# Minibinder design against a staphylococcal SarA/Rot regulator

The target is a Staphylococcus transcriptional regulator of the SarA/Rot family, possibly a single domain of the full protein.

Target sequence: MNHTEKKIISELKKRHNLKLNDILFLHHLKTTDSRRISLHKVKQSIDFSLMEIHKSLTALTENGIIGKERSTEDERKVFITITDEQEEKMTEVLENFKILIKDTIQS

Starting minibinder, 63 residues in three helices: SLAKFTPEEKKKLDAEIERLRKSAAEIRKRRAENGEEDDDDVVEAARALNGYGIEQLRKILND

The site took in the target's N-terminal stretch (Met1 to Lys13), the segment from Lys19 to His28, the loop at Ile46 to Phe48 and the C-terminal helix (Leu94 to Gln106). All structures and outcomes here were computed rather than measured, so real binding may differ. Each mutant was built on the current lead, the best design up to that point, and compared with it.

## The target's terminal helices and the Phe48 loop

V42Q+I60L was predicted to strengthen binding and became the current lead. In binder helix 2, Val42 had only grazed target Met1, whereas the longer Gln42 packed against it. In helix 3, Leu60 kept the isoleucine's contacts with target His27 and Phe97 and reached Leu94 in place of Lys98. Either mutation could have supplied the gain.

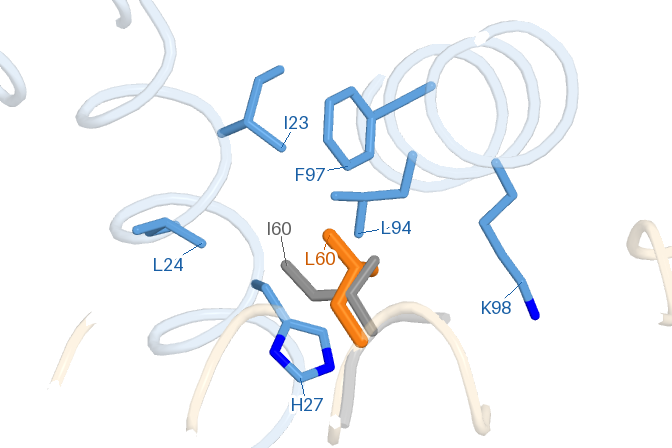
I60L among target His27, Leu94, Phe97 and Lys98, with the old side chain gray, the new one orange and target residues blue. Each close-up shows one of several predicted models, with close polar atoms joined by dashes; the description keeps to bonds found in a majority of the models.

A24I was a far poorer predicted binder. Ala24, in binder helix 1, had lain just within reach of target Glu5, and with isoleucine there the complex could not be modelled reliably. A bulky, branched side chain may not have fitted at this spot.

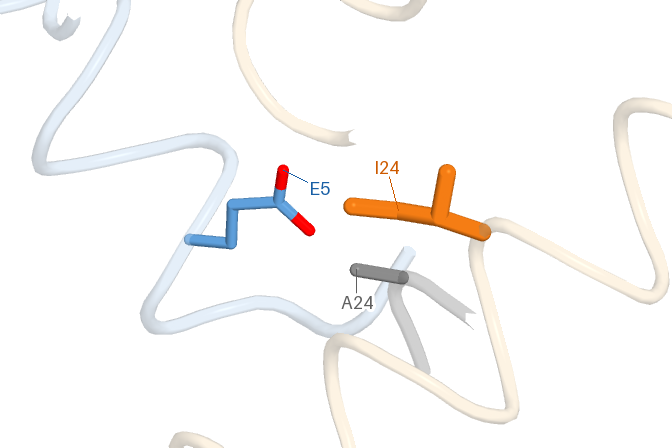
A24I beside target Glu5.

With E16R, predicted binding was improved, and the mutation was carried forward. Glu16 in binder helix 1 had hydrogen-bonded to target Thr4 and packed against Thr4 and Ile105. Arg16 kept only the Thr4 packing, while binder Lys12 picked up Ile105 and Gln42 bonded to the backbone of target Met1. A positive charge plausibly suited the nearby target Glu5 better than a negative one had.

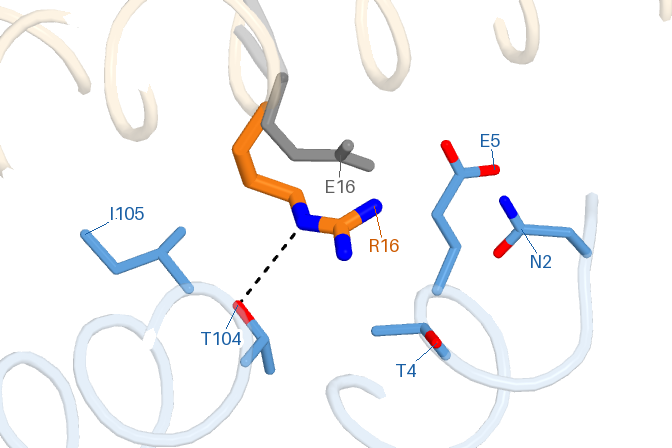
E16R with target Thr4, Glu5 and Ile105.

Y52V was predicted to weaken binding greatly. Tyr52, in binder helix 3, had lain across target Ile46, Asp47 and Phe48. Valine reached only the last two, and binder Ser23 and Ile27 lost contacts at the target's N-terminus. The small side chain probably could not cover the loop as the ring had.

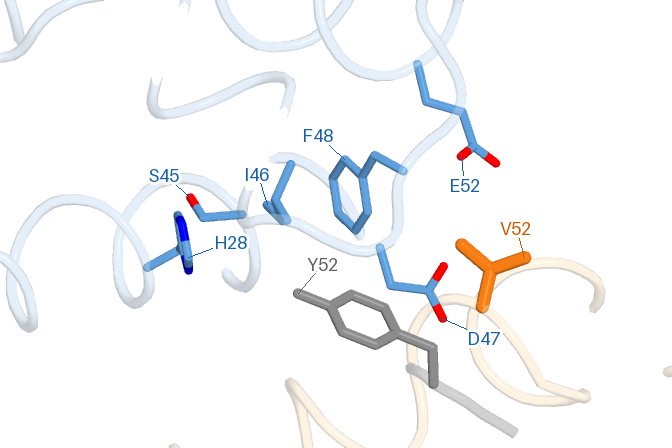
Y52V against target Ile46, Asp47 and Phe48.

Predicted binding was sharply reduced by L61N. Leu61, near the end of binder helix 3, had nestled among target Phe97, Ile101 and the hydrocarbon stem of Lys98. The mutant had no dependable docked structure, probably because a polar amide was ill suited to this greasy patch.

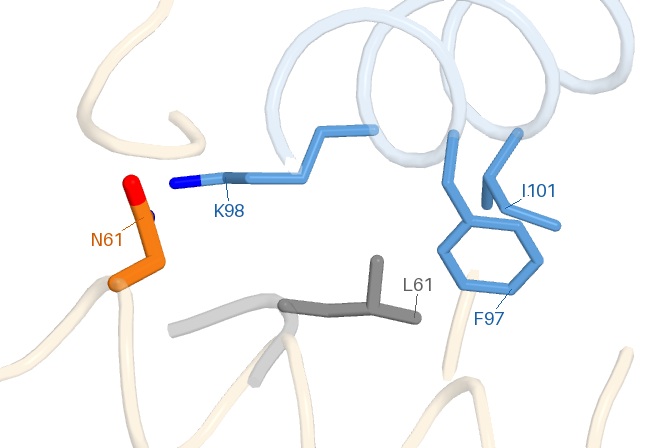
L61N laid onto the earlier design's pose, with target Phe97, Lys98 and Ile101.

Y52M was also a much poorer predicted binder, and its position on the target was uncertain. Methionine is long and hydrophobic, but it lacks the flat, rigid face that the binder's tyrosine had offered to target Ile46, Asp47 and Phe48. Hydrophobicity alone seemed insufficient here.

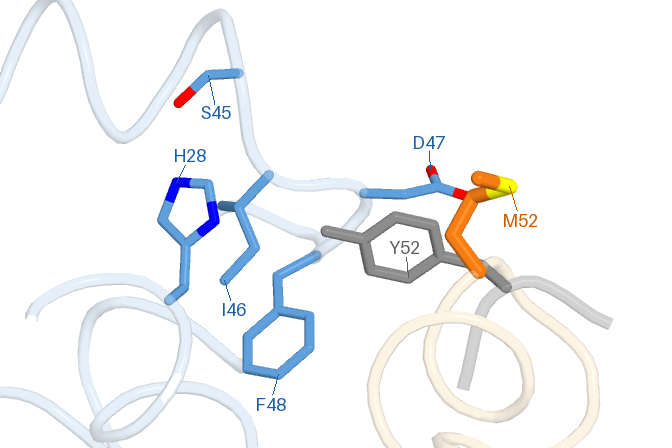
Y52M beside the target loop from Ile46 to Phe48.

L13F was predicted to diminish binding severely. In the current lead, Leu13 of binder helix 1 had only brushed target Ile101 and Ile105. Phenylalanine might have filled that gap, yet no convincing complex emerged. The ring may have crowded the interface or the binder's own helices.

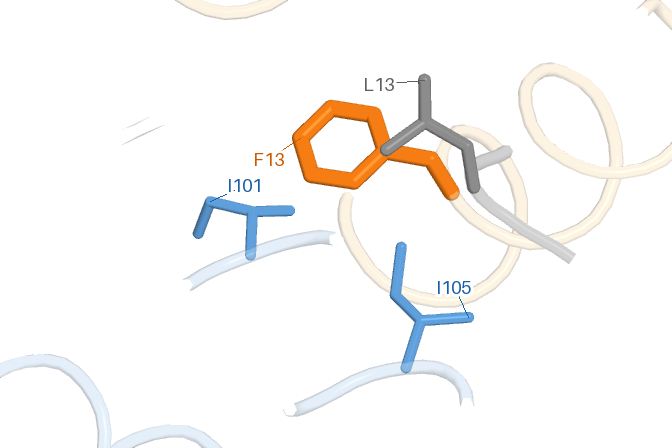
L13F near target Ile101 and Ile105.

## Around target Met1, Glu5 and His27

S23T+L60I was predicted to weaken binding. In binder helix 1, Thr23 still packed on target Met1 but lost the serine's hydrogen bond to Glu5. The return to Ile60 gave up target Leu94 and Lys98 and added Leu24. Either loss could have mattered, as neither mutation was tried alone.

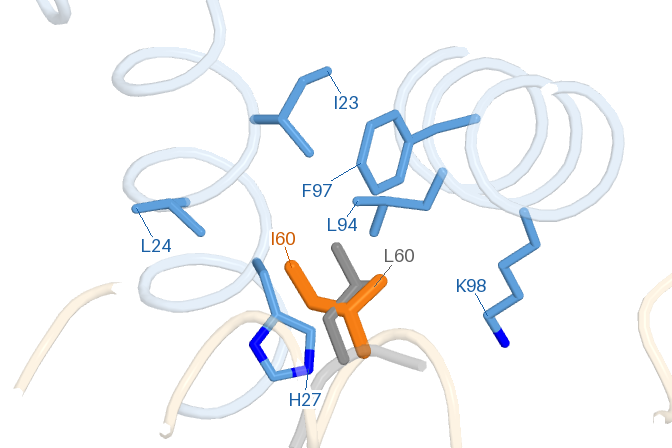
L60I with target Leu24, His27, Leu94, Phe97 and Lys98.

For A46M, predicted binding was greatly reduced. Ala46 in binder helix 2 had made only glancing contact with target Met1, and the methionine mutant could not be placed with confidence. As at binder position 24, light contact apparently did not mean spare room.

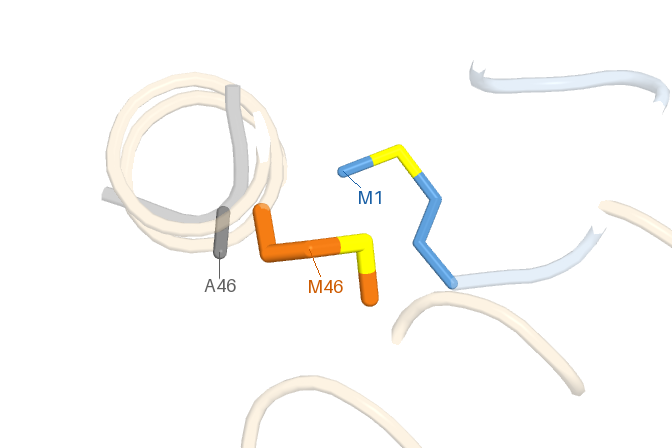
A46M next to target Met1.

S23E+L60I was a far poorer predicted binder. Ile60 made the same contacts as it had alongside Thr23, but binder Glu23 lost both the Met1 packing and the Glu5 hydrogen bond, and put a negative charge close to target Glu5. This mutant differed from S23T+L60I only at position 23, so its steeper fall pointed to the glutamate, most likely through repulsion.

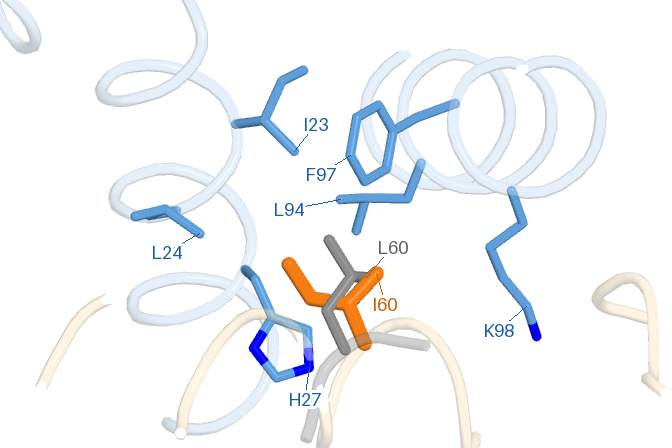
L60I, from the S23E+L60I mutant, near target Leu24, His27 and Phe97.

L13K+Q56G was predicted to diminish binding drastically and gave no trustworthy complex. Binder Leu13 had lightly touched target Ile101 and Ile105, and Gln56 had skimmed target Leu24 and His27. Lysine brought a charge to a nonpolar neighbourhood, and glycine may have loosened helix 3. Their effects could not be separated.

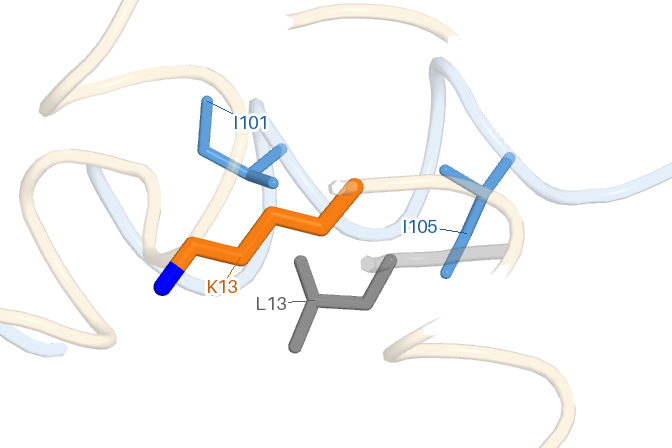
L13K laid onto the earlier design's pose, with target Ile101 and Ile105.

## The Phe48 loop and the hydrophobic face of the C-terminal helix

L13I+Y52R was a poorer predicted binder. Binder Ile13 packed on target Ile105, while Arg52 formed a salt bridge with target Asp47 but gave up Ile46 and Phe48. The drop was milder than with valine or methionine at position 52. The charge pair may have partly made up for the missing ring, although Ile13 could also have contributed.

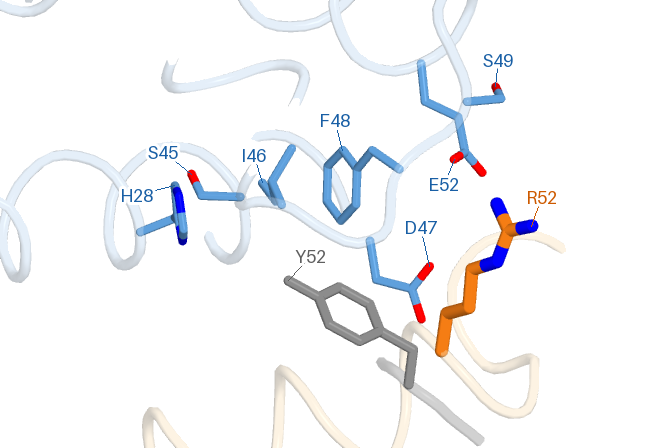
Y52R with target Ile46, Asp47 and Phe48.

K12E+R19F was predicted to weaken binding substantially. In binder helix 1, Glu12 packed on target Ile105 as the lysine had, and Phe19 pressed on target Asn2 and Glu5, which the arginine had hardly reached. However, binder Phe5 lost Ile105, and Ser23 and Gln42 lost contacts with target Met1. Both mutations removed positive charge from the helix facing Glu5, which may have outweighed the new packing.

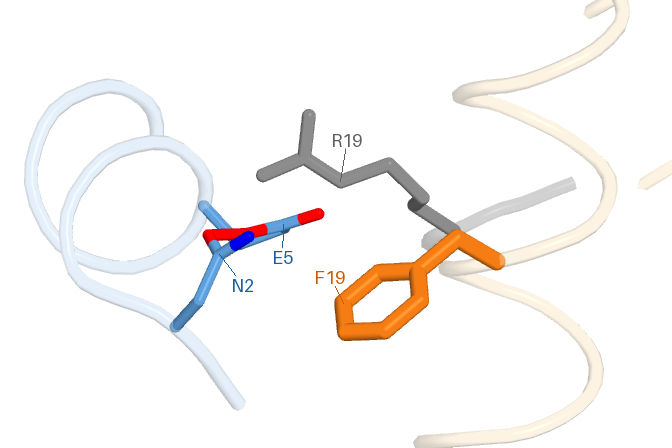
R19F beside target Asn2 and Glu5.

Predicted binding was much reduced with K59T+L61Q, which had no reliable binding mode. Binder Lys59 had been marginal to target His27, whereas Leu61 had sat against Phe97, Lys98 and Ile101. Given the L61N result, the polar Gln61 was the likelier cause, though Thr59 was not tested alone.

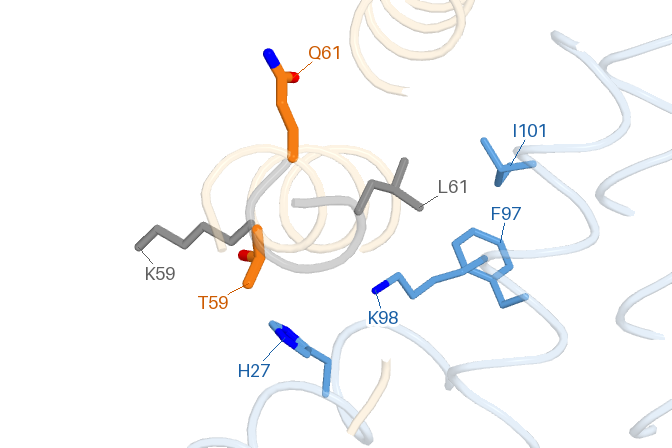
L61Q and K59T laid onto the earlier design's pose, with target His27, Phe97, Lys98 and Ile101.

L49F+L61I was a far poorer predicted binder too, and its docking was uncertain. Leu49, in the loop before binder helix 3, had packed on target Leu20, and Leu61 on the patch around Phe97. Both replacements were hydrophobic, which suggested that shape mattered at one position or both: phenylalanine is bulkier, and isoleucine branches closer to the backbone.

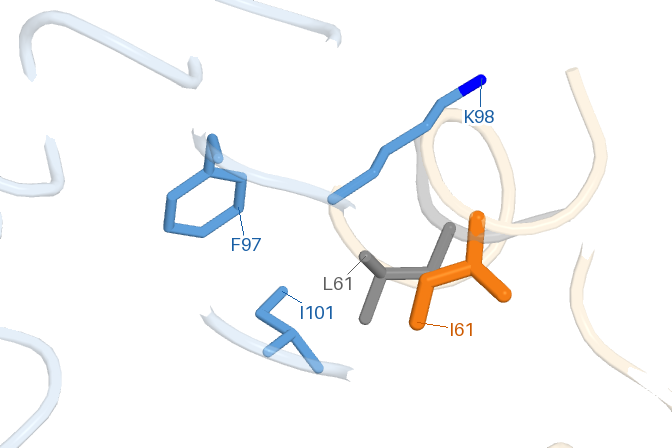
L61I with target Phe97, Lys98 and Ile101.

## The rim and the helix 3 contacts

D38Y was predicted to boost binding, and it became the current lead. Neither aspartate nor tyrosine at this binder loop position made steady contact with the target, and binder Gln42 lost its contacts with target Met1 and Lys6. The contacts did not explain the gain.

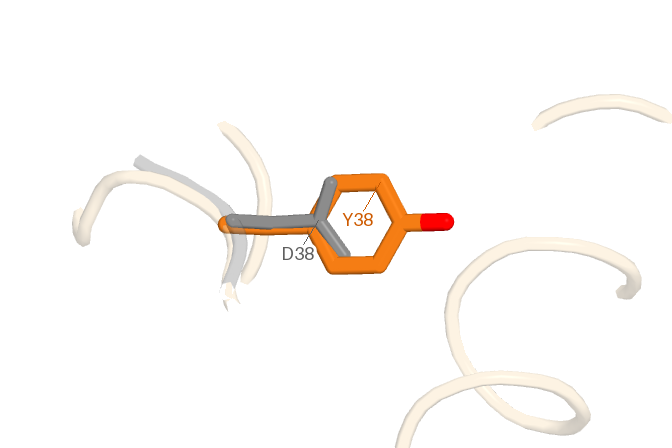
D38Y, with no target residue close enough to be drawn.

K4R+E44Q left predicted binding essentially unchanged and was not kept. Near the binder's N-terminus, Arg4 made a backbone hydrogen bond with target Lys102, which Lys4 had scarcely touched. In helix 2, Gln44 still packed on target Lys19, with a hydrogen bond replacing the salt bridge. Either both mutations were tolerated or their effects cancelled.

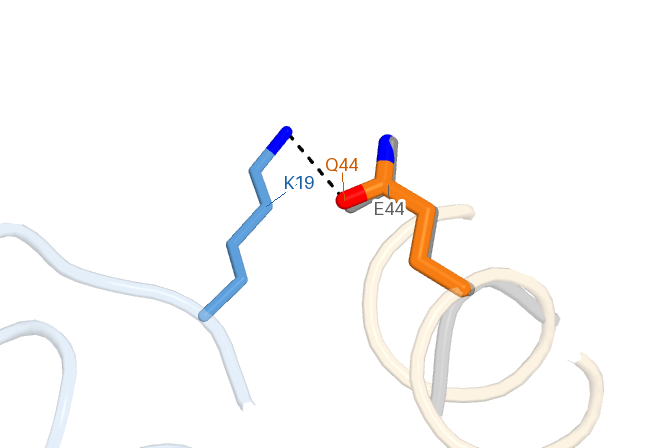
E44Q beside target Lys19.

E44M+L61E was predicted to weaken binding heavily, and no credible complex was found. Binder Met44 could not replace the salt bridge to target Lys19, and Glu61 brought a charge to the patch formed by target Phe97, Lys98 and Ile101. The L61N result suggested that losing the leucine could have been enough by itself.

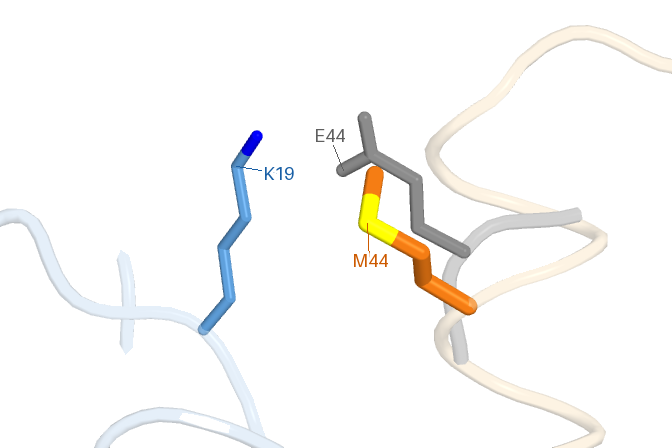
E44M laid onto the earlier design's pose, next to target Lys19.

With Y52L, predicted binding was greatly reduced. In the current lead, binder Tyr52 had covered target Ile46, Asp47 and Phe48 and hydrogen-bonded to the Asp47 backbone. Leucine touched only Asp47, and binder Arg16 lost a salt bridge to target Glu5. Like valine and methionine, it apparently could not replace tyrosine's combination of broad packing and hydrogen bonding.

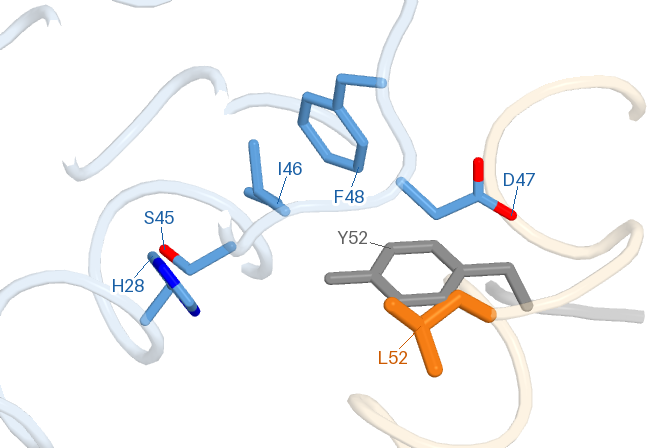
Y52L against target Ile46, Asp47 and Phe48.

## Final design

The best design carried E16R+D38Y+V42Q+I60L. It was a far better predicted binder than the starting design, and its interface was modelled with confidence.

Final sequence: SLAKFTPEEKKKLDARIERLRKSAAEIRKRRAENGEEYDDDQVEAARALNGYGIEQLRKLLND

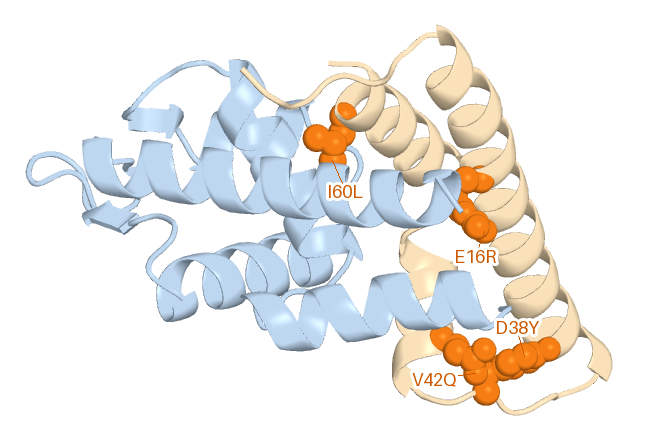
The final complex, with the target pale blue, the binder pale orange and the side chains that differ from the start as orange spheres.

## What the target wants from a binder

The predictions favored tyrosine at binder position 52, spanning target Ile46 to Phe48, and leucine at 61, against target Phe97, Lys98 and Ile101. Aliphatic replacements at 52 and polar ones at 61 fared especially badly. Binder Leu57 and Leu60 extended the hydrophobic contact around target Phe97, and Leu49 covered target Leu20, although none of these was tested alone.

Near target Glu5, the predictions favored arginine at binder position 16 and a small hydrogen-bonding serine at 23, and they disfavored acidic side chains at both. At the rim, binder Glu9, Asp41 and Glu44 paired with target Lys102, Lys13 and Lys19, respectively, and a neutral glutamine appeared acceptable at 44. Tyr38 helped for reasons that remained unclear.

The other thing to avoid was added bulk at binder Leu13, Ala24 and Ala46. These residues made little contact with the target, yet enlarging any of them was predicted to diminish binding severely.